Side-chain replacements in an antibody Fv against a PemK family protein

The starting design is an antibody Fv whose heavy and light chains both rest on the target, a PemK family protein from Natrialbaceae, possibly one domain of it. The structures are computed rather than measured, as is every verdict on whether a change strengthens, weakens or maintains binding.

Target sequence: MASDLERCDVCYGDDPFKGADYSRPWVLISNESQPFQGDQYIALALTTRTWHDGFVRIPDDAWVEGGTPKSSSIVPWSVETIDANDIEFRQGRLETALVDETVATLTEYVS

Starting design: VH: QVQLQESGPGLVKPSETLSLTCTVSGYSITSTSRWNWIRQPFGKGLEWMGYIDEDGNTNFNPSLKNRVTISRDTSKNQFSLKLSSVTAADTAVYYCARGVPEGIFMYWGQGTTVTVSS VL: DIQMTQSPSSLSASVGDRVTITCRASQDISNKLNWYQQKPGKAPKLLIYYRGVLYSGVPSRFSGSGSGTDYTFTISSLQPEDIATYFCQQAYSDLTTFGGGTKLEIK

A model of the two together, with the target as the first chain:
């Protein structure tokens, strides 16, 4: 709301697993149906690692806006709730089709 | 909330070594970032000098690499610049900056003026 | 080295004017171009990164566009507080380089 962040935005913020000293890009996957959307977001981590076949590669043309310094992939099982106060800045935005594909992959792991 | 502050002598004699320290608060220098030195001669443009990253790896501007050393003291949350064999051409405002994401300078110190004069 | 050619070097405009500054890179930099504002006696301040992403707290009158080698920075309606020097910077290479700057003054 105040930051105007929404689904498909990529944001830079703390990694809850690695603590406050570790920040990384996150793609927001939650929409307005999430009860606390705007205060909290459901997100998936981005990684520069290429060693896992399950990563969803982000092609350069999937960036609607912005990007990452290095080629990155989305980790479809890295589901976290990210507090809006832990987001440092908005880094860009991904094509809806790529985010939908990644969410479909996540759903395969939990359904 | 992240703050950077340069410190060091404002006057350096020719042929000596310029030495500056950047003190970082509100963020650990071992966290994911590049820690940069950038300089600006008076009334002129900006020149990137080099960085040290969260793992201690360095990269320097090739035009300066034989004279530039960047190091860090993680216990004090500081990183430092040394520029050897200075001349009047090295007179500038020196900035430290946090590059996050890589190559994007979101956080800058206030700058410190270094004059190289006999 | 990737050379950044910024134009004009100086510019005078009136409050309310649309202001345009350009940067040309010596090679394709894949939209990895940033814009900074530097007010007299102050450190540069990031305004725009990755061509067109506004940094947090930057007014919406500032915008960036372009692709390949040619990039444009625009202030849609110039305000008195926009007096500054503006720099572009390519972040495509680890050897990052800045444009020569554009000094913006109010008539």
């Amino acid at each position: 709301m105040a930051s105007d962040l929404e689904r498909c935005d990529v944001c830079y913020g703390d990694d809850p697993f690695k603590g406050a000293d570790y920040s990384r890009p996150w793609v927001l996957i939650s929409n307005e149906s999430q009860p606390f959307q705007g205060d909290q977001y459901i997100a998936l981590a981005l990684t520069t690692r290429t060693w896992h076949d399950g990563f969803v590669r982000i092609p350069d043309d999937a960036w609607v806006e912005g990007g990452t310094p290095k080629s990155s992939s989305i980790v479809p099982w890295s589901v976290e709730t990210i507090d809006a106060n832990d987001i440092e800045f908005r880094q860009g935005r991904l094509e809806t089709a790529l985010v939908d594909e990644t969410v479909a992959t996540l759903t395969e792991y939990v359904s | 909330q992240v703050q950077l502050q340069e410190s060091g002598p404002g006057l350096v004699k020719p042929s000596e070594t310029l030495s500056l320290t950047c003190t970082v608060s509100g963020y650990s220098i071992t966290s994911t970032s590049r820690w940069n030195w950038i300089r600006q001669p008076f009334g002129k443009g900006l020149e990137w000098m080099g960085y040290i990253d969260e793992d201690g790896n360095t990269n320097f501007n090739p035009s300066l690499k034989n004279r530039v050393t960047i190091s860090r003291d993680t216990s004090k949350n500081q990183f430092s610049l040394k520029l050897s064999s200075v001349t009047a051409a090295d007179t500038a405002v020196y900035y430290c900056a946090r590059g996050v994401p890589e190559g994007i300078f979101m956080y800058w110190g206030q700058g410190t003026t270094v004059t190289v004069s006999s | 080295d990737i050379q950044m050619t910024q134009s004009p070097s100086s510019l005078s405009a009136s409050v309310g004017d649309r202001v345009t500054i350009t940067c040309r890179a010596s090679q394709d930099i894949s939209n990895k171009l940033n814009w900074y504002q530097q007010k007299p006696g102050k450190a540069p301040k990031l305004l725009i990164y990755y061509r067109g992403v506004l940094y947090s707290g930057v007014p919406s009158r500032f915008s960036g566009s372009g692709s390949g080698t040619d990039y444009t920075f625009t202030i849609s309606s110039l305000q008195p507080e926009d007096i500054a020097t503006y720099f572009c910077q390519q972040a495509y290479s680890d050897l990052t380089t800045f444009g020569g700057g554009t000094k913006l003054e109010i008539k």

Numbering runs sequentially along each chain, without an antibody numbering scheme. In CDR-H3, heavy V100, P101 and M106 gather around target F89, a strand residue, while heavy E102 lies against target P69 and K70. Heavy R98 forms a salt bridge with target E88, and heavy Y107 hydrogen-bonds to it. In CDR-H1, heavy S31 and T32 meet target D21 and Y12, respectively. Light K32, Y50 and V53 line the target loop from E65 to P69, and light Y49 bonds to the backbone of target R90.

Each mutant is made from, and compared with, the reference: the best design so far, initially the starting one.

1. What follows from heavy P101->L and heavy M106->F, both in CDR-H3? The pair is predicted to be advantageous and becomes the reference. Leucine keeps proline's contacts with target P69, F89 and Q91 and also reaches target Y12, while phenylalanine lies against target F89 as methionine did. The longer leucine may fill this largely nonpolar patch better, though this mutant alone cannot divide the credit.

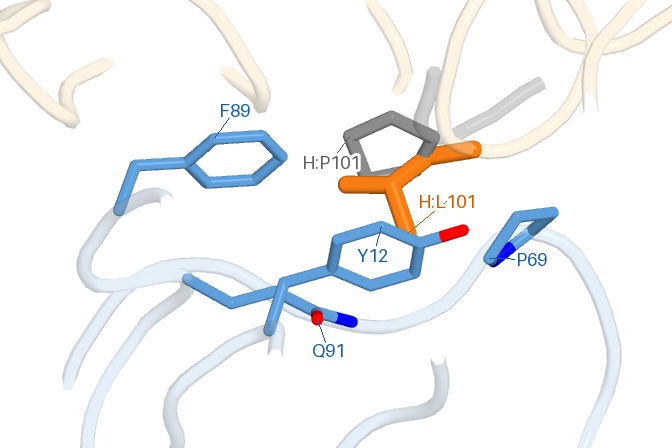
Heavy P101->L beside target Y12, P69, F89 and Q91, with the old side chain gray, the new one orange and target residues blue. The close-ups each come from a single predicted structure, whose polar contacts are dashed; a bond that most other predictions lack is treated as absent in the text.

2. How does heavy S31->G, in CDR-H1, fare? The prediction is that it is advantageous, so glycine is carried forward. Serine rested against target D21, which glycine only grazes, but the backbones of heavy S28 and T32 gain hydrogen bonds to that residue. Removing the side chain probably lets the loop settle where its main chain can do the bonding.

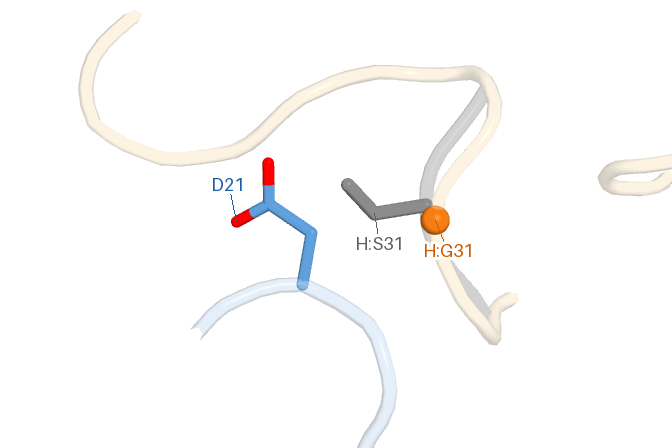
Heavy S31->G next to target D21.

3. What about heavy G31->L together with heavy Y107->W? This mutant is predicted to be severely damaging and is dropped. Its position on the target becomes uncertain, so no new contacts can be described. Leucine may crowd the approach to target D21, and tryptophan lacks the hydroxyl that tyrosine can offer target E88. Either could be responsible.

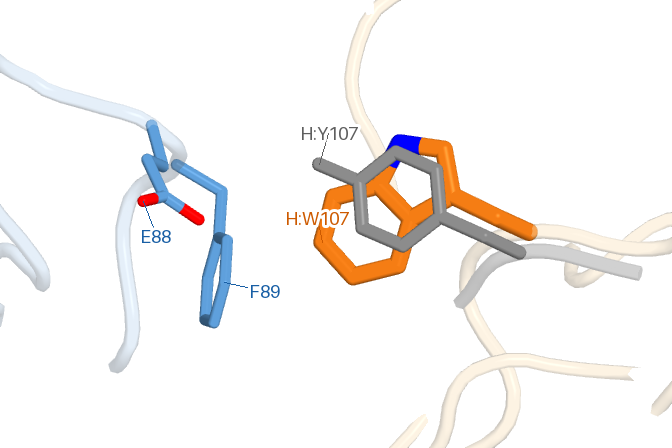
Heavy Y107->W with target E88 and F89.

4. Suppose heavy Y27->V in CDR-H1 is combined with light Y49->W in the framework: what then? Serious damage is predicted, and the reference stands. In the reference, heavy Y27 lies against target D21 and bonds to its backbone, while light Y49 touches target F89 and bonds to the backbone of target R90. The mutant has no reliable placement. Valine cannot hydrogen-bond through its side chain and tryptophan changes both bulk and bonding geometry, so both contacts may suffer.

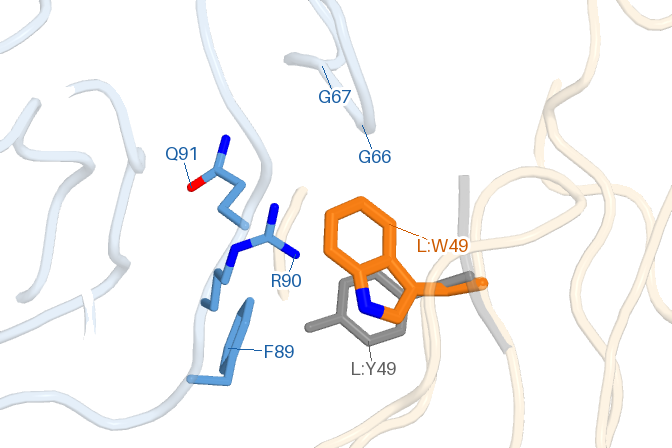
Light Y49->W near target G66, G67, F89, R90 and Q91.

5. What is the effect of heavy L101->A with light Y50->L, in CDR-L2? The two are predicted to be highly damaging and are not kept. No dependable complex emerges. Alanine is probably too short to span the patch that heavy L101 covers. Leucine also lacks the flat ring that light Y50 lays over target G66, G67 and T68, where the glycines leave the backbone exposed.

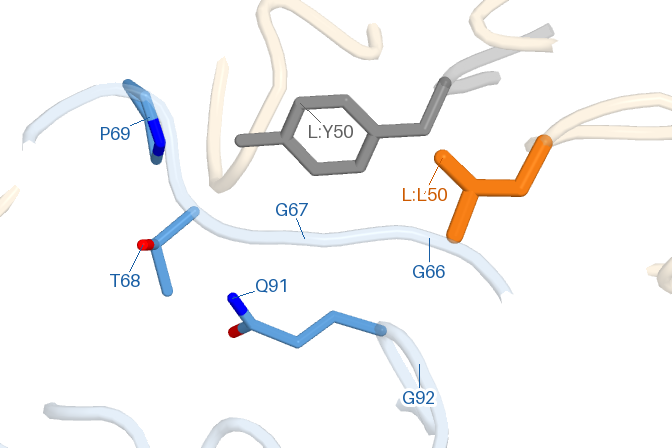
Light Y50->L beside target G66, G67, T68, P69 and Q91.

6. How do heavy F106->K and light Y49->R compare with the reference? They are predicted to be very damaging, leaving it unchanged. Both original rings touch target F89, and without them the model cannot place the Fv with any certainty. Putting positive charges against a nonpolar ring and near target R90 is plausibly costly, though their separate effects are unknown.

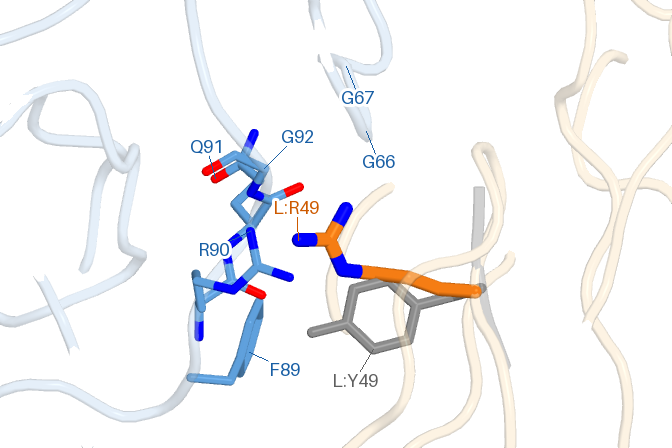
Light Y49->R, laid onto the earlier design's pose, near target G66, G67, F89, R90 and Q91.

7. What comes of heavy G103->R in CDR-H3 and light G52->N in CDR-L2? An advantageous result is predicted, and both enter the reference. Heavy G103 had no lasting contact, and arginine merely brushes target P69. Light G52 grazed target E65, and asparagine grazes both E65 and G66. Meanwhile, light K32 shifts its hydrogen bond from the backbone of target P69 to that of T68. These small changes do not clearly explain the gain.

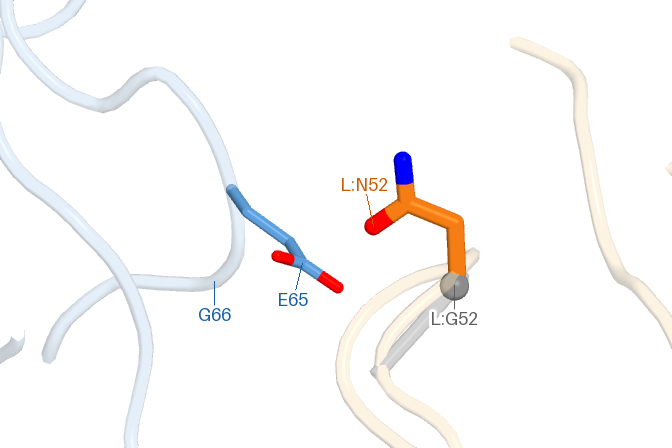
Light G52->N beside target E65 and G66.

8. Where do heavy R98->H and heavy E102->Y, both in CDR-H3, lead? The combination is predicted to be strongly damaging and is discarded. The reference has salt bridges from heavy R98 to target E88 and from heavy E102 to target K70, whereas the mutant finds no trustworthy pose. Histidine is shorter than arginine and mostly neutral, and tyrosine is uncharged, so neither is likely to keep its bridge. Which loss matters is unresolved here.

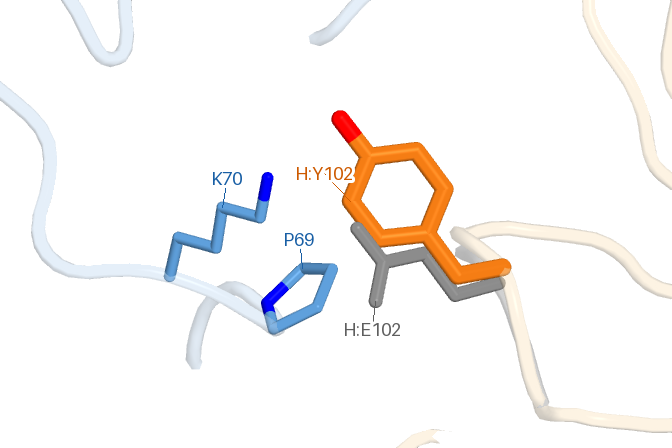
Heavy E102->Y with target P69 and K70.

9. What happens with heavy F106->M and, in CDR-L2, light Y55->R? This pairing is predicted to be advantageous and takes over as the reference. The restored methionine lies against target F89, as phenylalanine did. Light Y55 only skimmed F89, and arginine makes no persistent contact. Light Y49 gains contact with F89, while heavy V100 loses touch with target Y12. Repacking around F89 may help, but neither replacement can be credited alone.

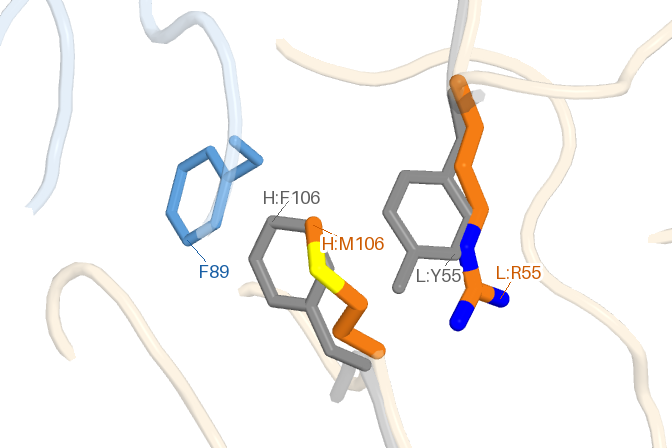
Heavy F106->M and light Y55->R around target F89.

10. How does the design respond to heavy L101->F plus heavy Y107->R? The predicted effect is severely damaging, and neither is retained. Phenylalanine still meets target Y12, P69 and Q91 but misses F89, perhaps because its rigid ring fits the patch poorly. Arginine, despite its complementary charge, loses tyrosine's hydrogen bond to target E88 and finds no stable partner. Light K32 also loses its bond to target T68.

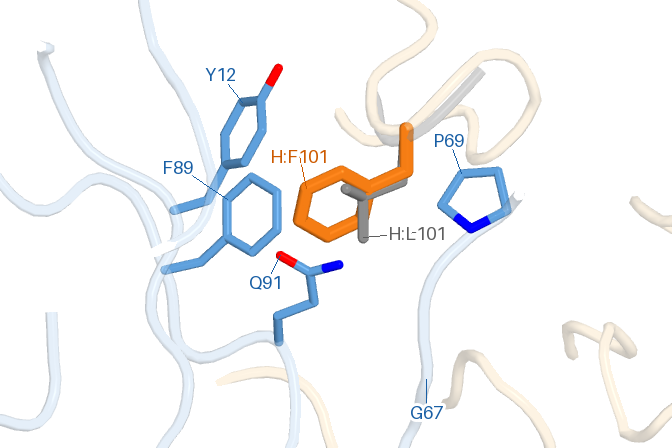
Heavy L101->F among target Y12, G67, P69, F89 and Q91.

11. What results from heavy E102->Q with light Y50->T? These replacements are predicted to be damaging, so the reference holds. Glutamine stays against target P69 but gives up the salt bridge to K70. Threonine touches only target G66, leaving G67 and T68 uncovered, and light K32 loses its bond to T68. Light N52 gains contact with target E65 and a bond to the backbone of G66, apparently too little to compensate.

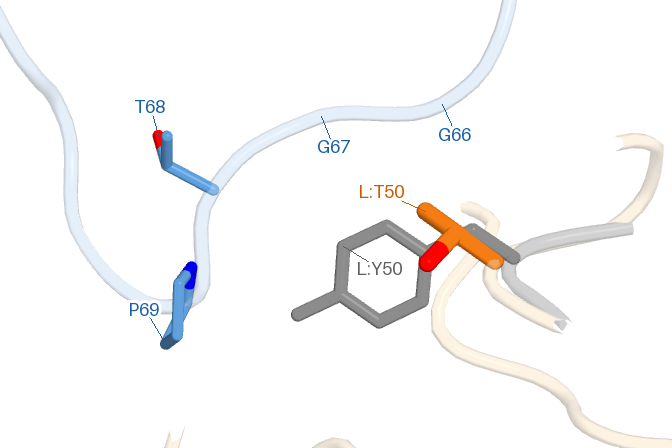
Light Y50->T against target G66, G67, T68 and P69.

12. And heavy E102->Y with light Y50->F? They are predicted to be tolerated, performing about as well as the reference, which stays. Tyrosine rests on target P69 and K70 without a salt bridge, phenylalanine preserves the cover over target G66, G67 and T68, and the light K32 bond to T68 disappears. This suggests that the ring at light 50 matters more than its hydroxyl and that the K70 bridge is replaceable. It also points to heavy R98->H as the likelier problem in mutant 8, although the backgrounds differ.

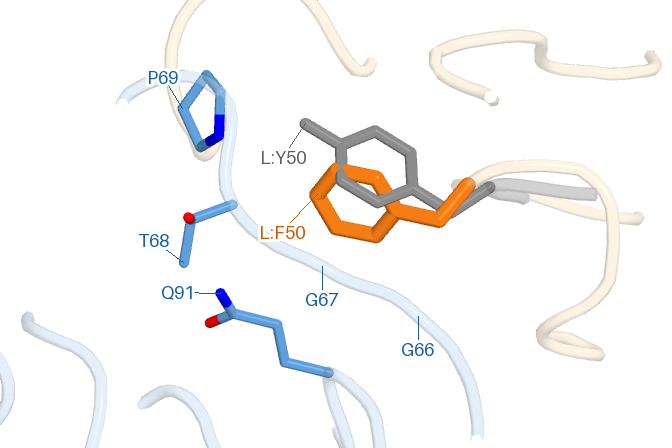
Light Y50->F over target G66, G67, T68 and P69.

13. What does heavy L101->P do by itself? Returning to proline is predicted to be highly damaging, and leucine remains. Proline touches target P69 and F89 but loses Y12 and Q91. Heavy V100 regains target Y12, while light Y49 loses F89 and light K32 its bond to T68. Leucine's reach, and perhaps its freer backbone, seems important, making it the probable source of the gain in mutant 1.

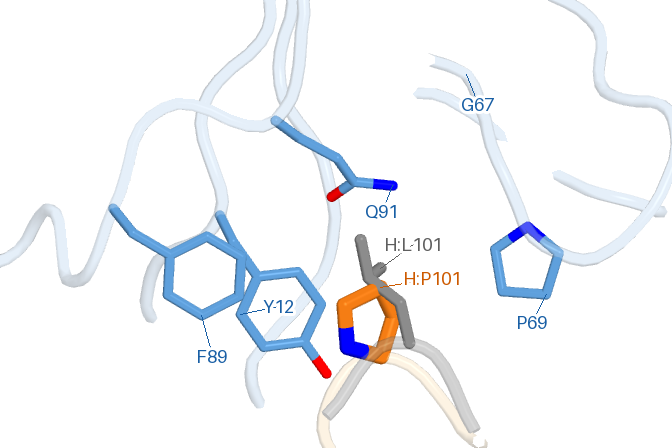
Heavy L101->P with target Y12, P69, F89 and Q91.

14. What is the outcome of heavy L101->K alone? Major damage is predicted, and lysine is rejected. The Fv no longer takes up a well-defined position. Lysine is long enough, but it would carry a charge into the space leucine fills between target Y12, P69, F89 and Q91. The site appears to need nonpolar bulk of the right shape.

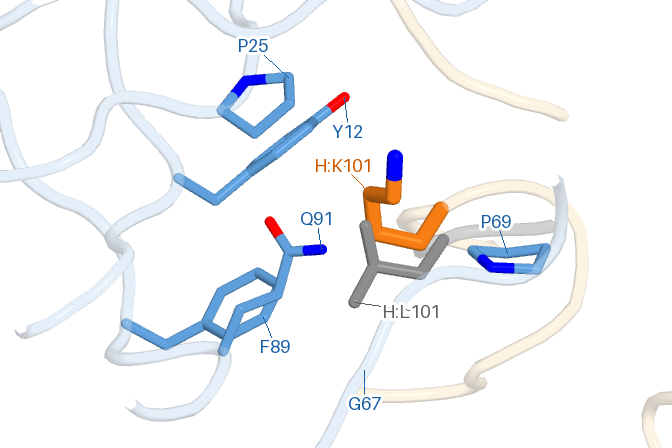
Heavy L101->K near target Y12, P69, F89 and Q91.

15. How do heavy G31->N and light Y50->Q work out? Together they are predicted to be very damaging and are set aside. Asparagine presses against target D21 and bonds to its backbone, but heavy Y27, S28 and T32 lose their bonds to D21. Glutamine touches target G66 and G67 and bonds to the backbones of G67 and Q91, yet no longer covers T68. The new hydrogen bonds evidently do not repay what is displaced.

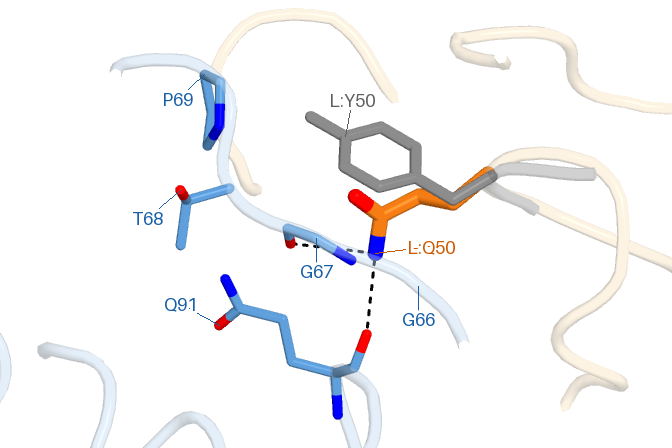
Light Y50->Q beside target G66, G67, T68 and Q91.

16. What does the single replacement heavy M106->L bring? It is predicted to be damaging, so methionine stays. Leucine still lies against target F89, and light Y49 even gains contact with target Q91. The contacts do not explain the decline, though unbranched methionine may adapt to the space more easily.

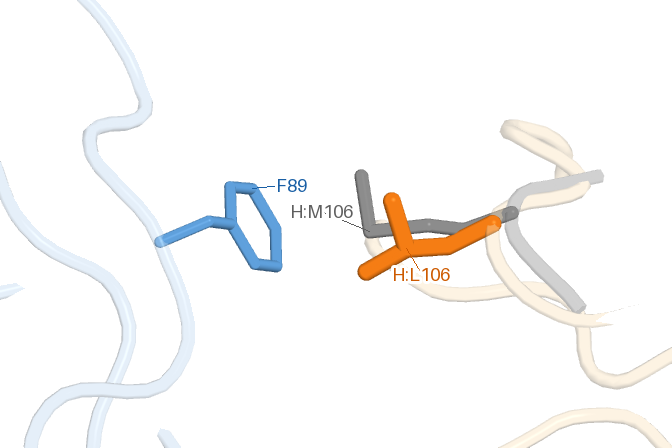
Heavy M106->L against target F89.

17. What follows when heavy G31->A accompanies heavy M106->F? The prediction is a damaging effect, and the reference is unchanged. Alanine sits more firmly on target D21 than glycine did, but heavy Y27 loses both its packing and its bond there, and heavy S28 loses its bond. Phenylalanine keeps the contact with target F89, and heavy V100 regains target Y12. Even a methyl group at heavy 31 may displace the loop, though phenylalanine could share the blame.

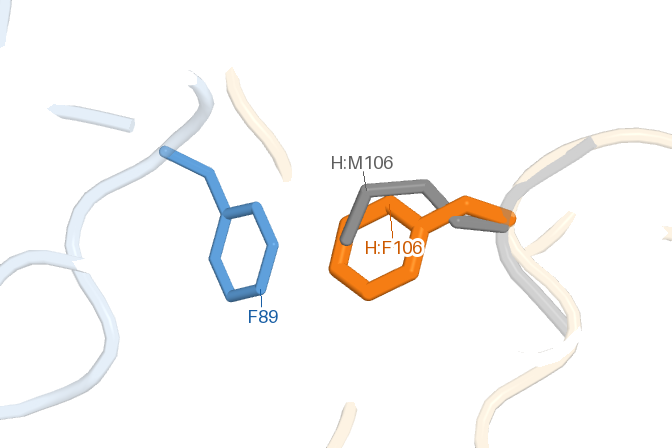
Heavy M106->F against target F89.

The best design overall is mutant 9, predicted to be far better than the start, with a confidently modelled interface. It carries heavy S31->G, P101->L and G103->R, and light G52->N and Y55->R.

Final design: VH: QVQLQESGPGLVKPSETLSLTCTVSGYSITGTSRWNWIRQPFGKGLEWMGYIDEDGNTNFNPSLKNRVTISRDTSKNQFSLKLSSVTAADTAVYYCARGVLERIFMYWGQGTTVTVSS VL: DIQMTQSPSSLSASVGDRVTITCRASQDISNKLNWYQQKPGKAPKLLIYYRNVLRSGVPSRFSGSGSGTDYTFTISSLQPEDIATYFCQQAYSDLTTFGGGTKLEIK

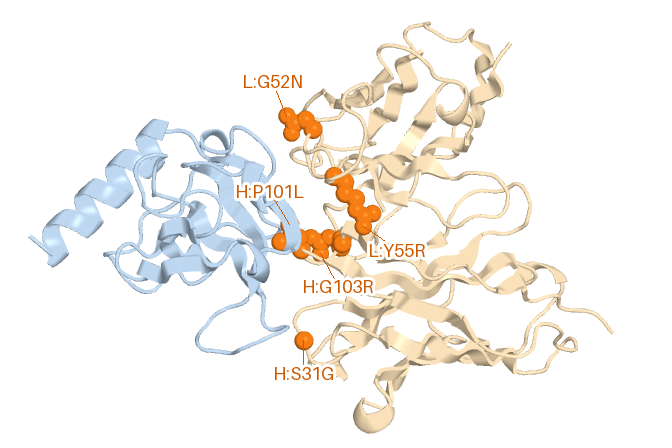
The final complex, with the target pale blue, the binder pale orange and side chains that differ from the start as orange spheres.

For this target, the predictions favor a nonpolar center around target F89: leucine at heavy 101, also reaching target Y12, P69 and Q91, and methionine at heavy 106, supported by heavy V100 and light Y49. They favor an aromatic ring at light 50 over target G66 to T68, and glycine at heavy 31, which seems to let heavy Y27, S28 and T32 engage target D21. Heavy R98 and Y107 at target E88 are best kept, as are the tyrosines at heavy 27 and light 49, although each was replaced only in pairs. Heavy 102, facing target K70, appears to accept glutamate or tyrosine. The predictions argue against proline or lysine at heavy 101, leucine at heavy 106 and, on evidence from paired replacements, charges at heavy 106 and light 49, nonaromatic residues at light 50 and any side chain at heavy 31.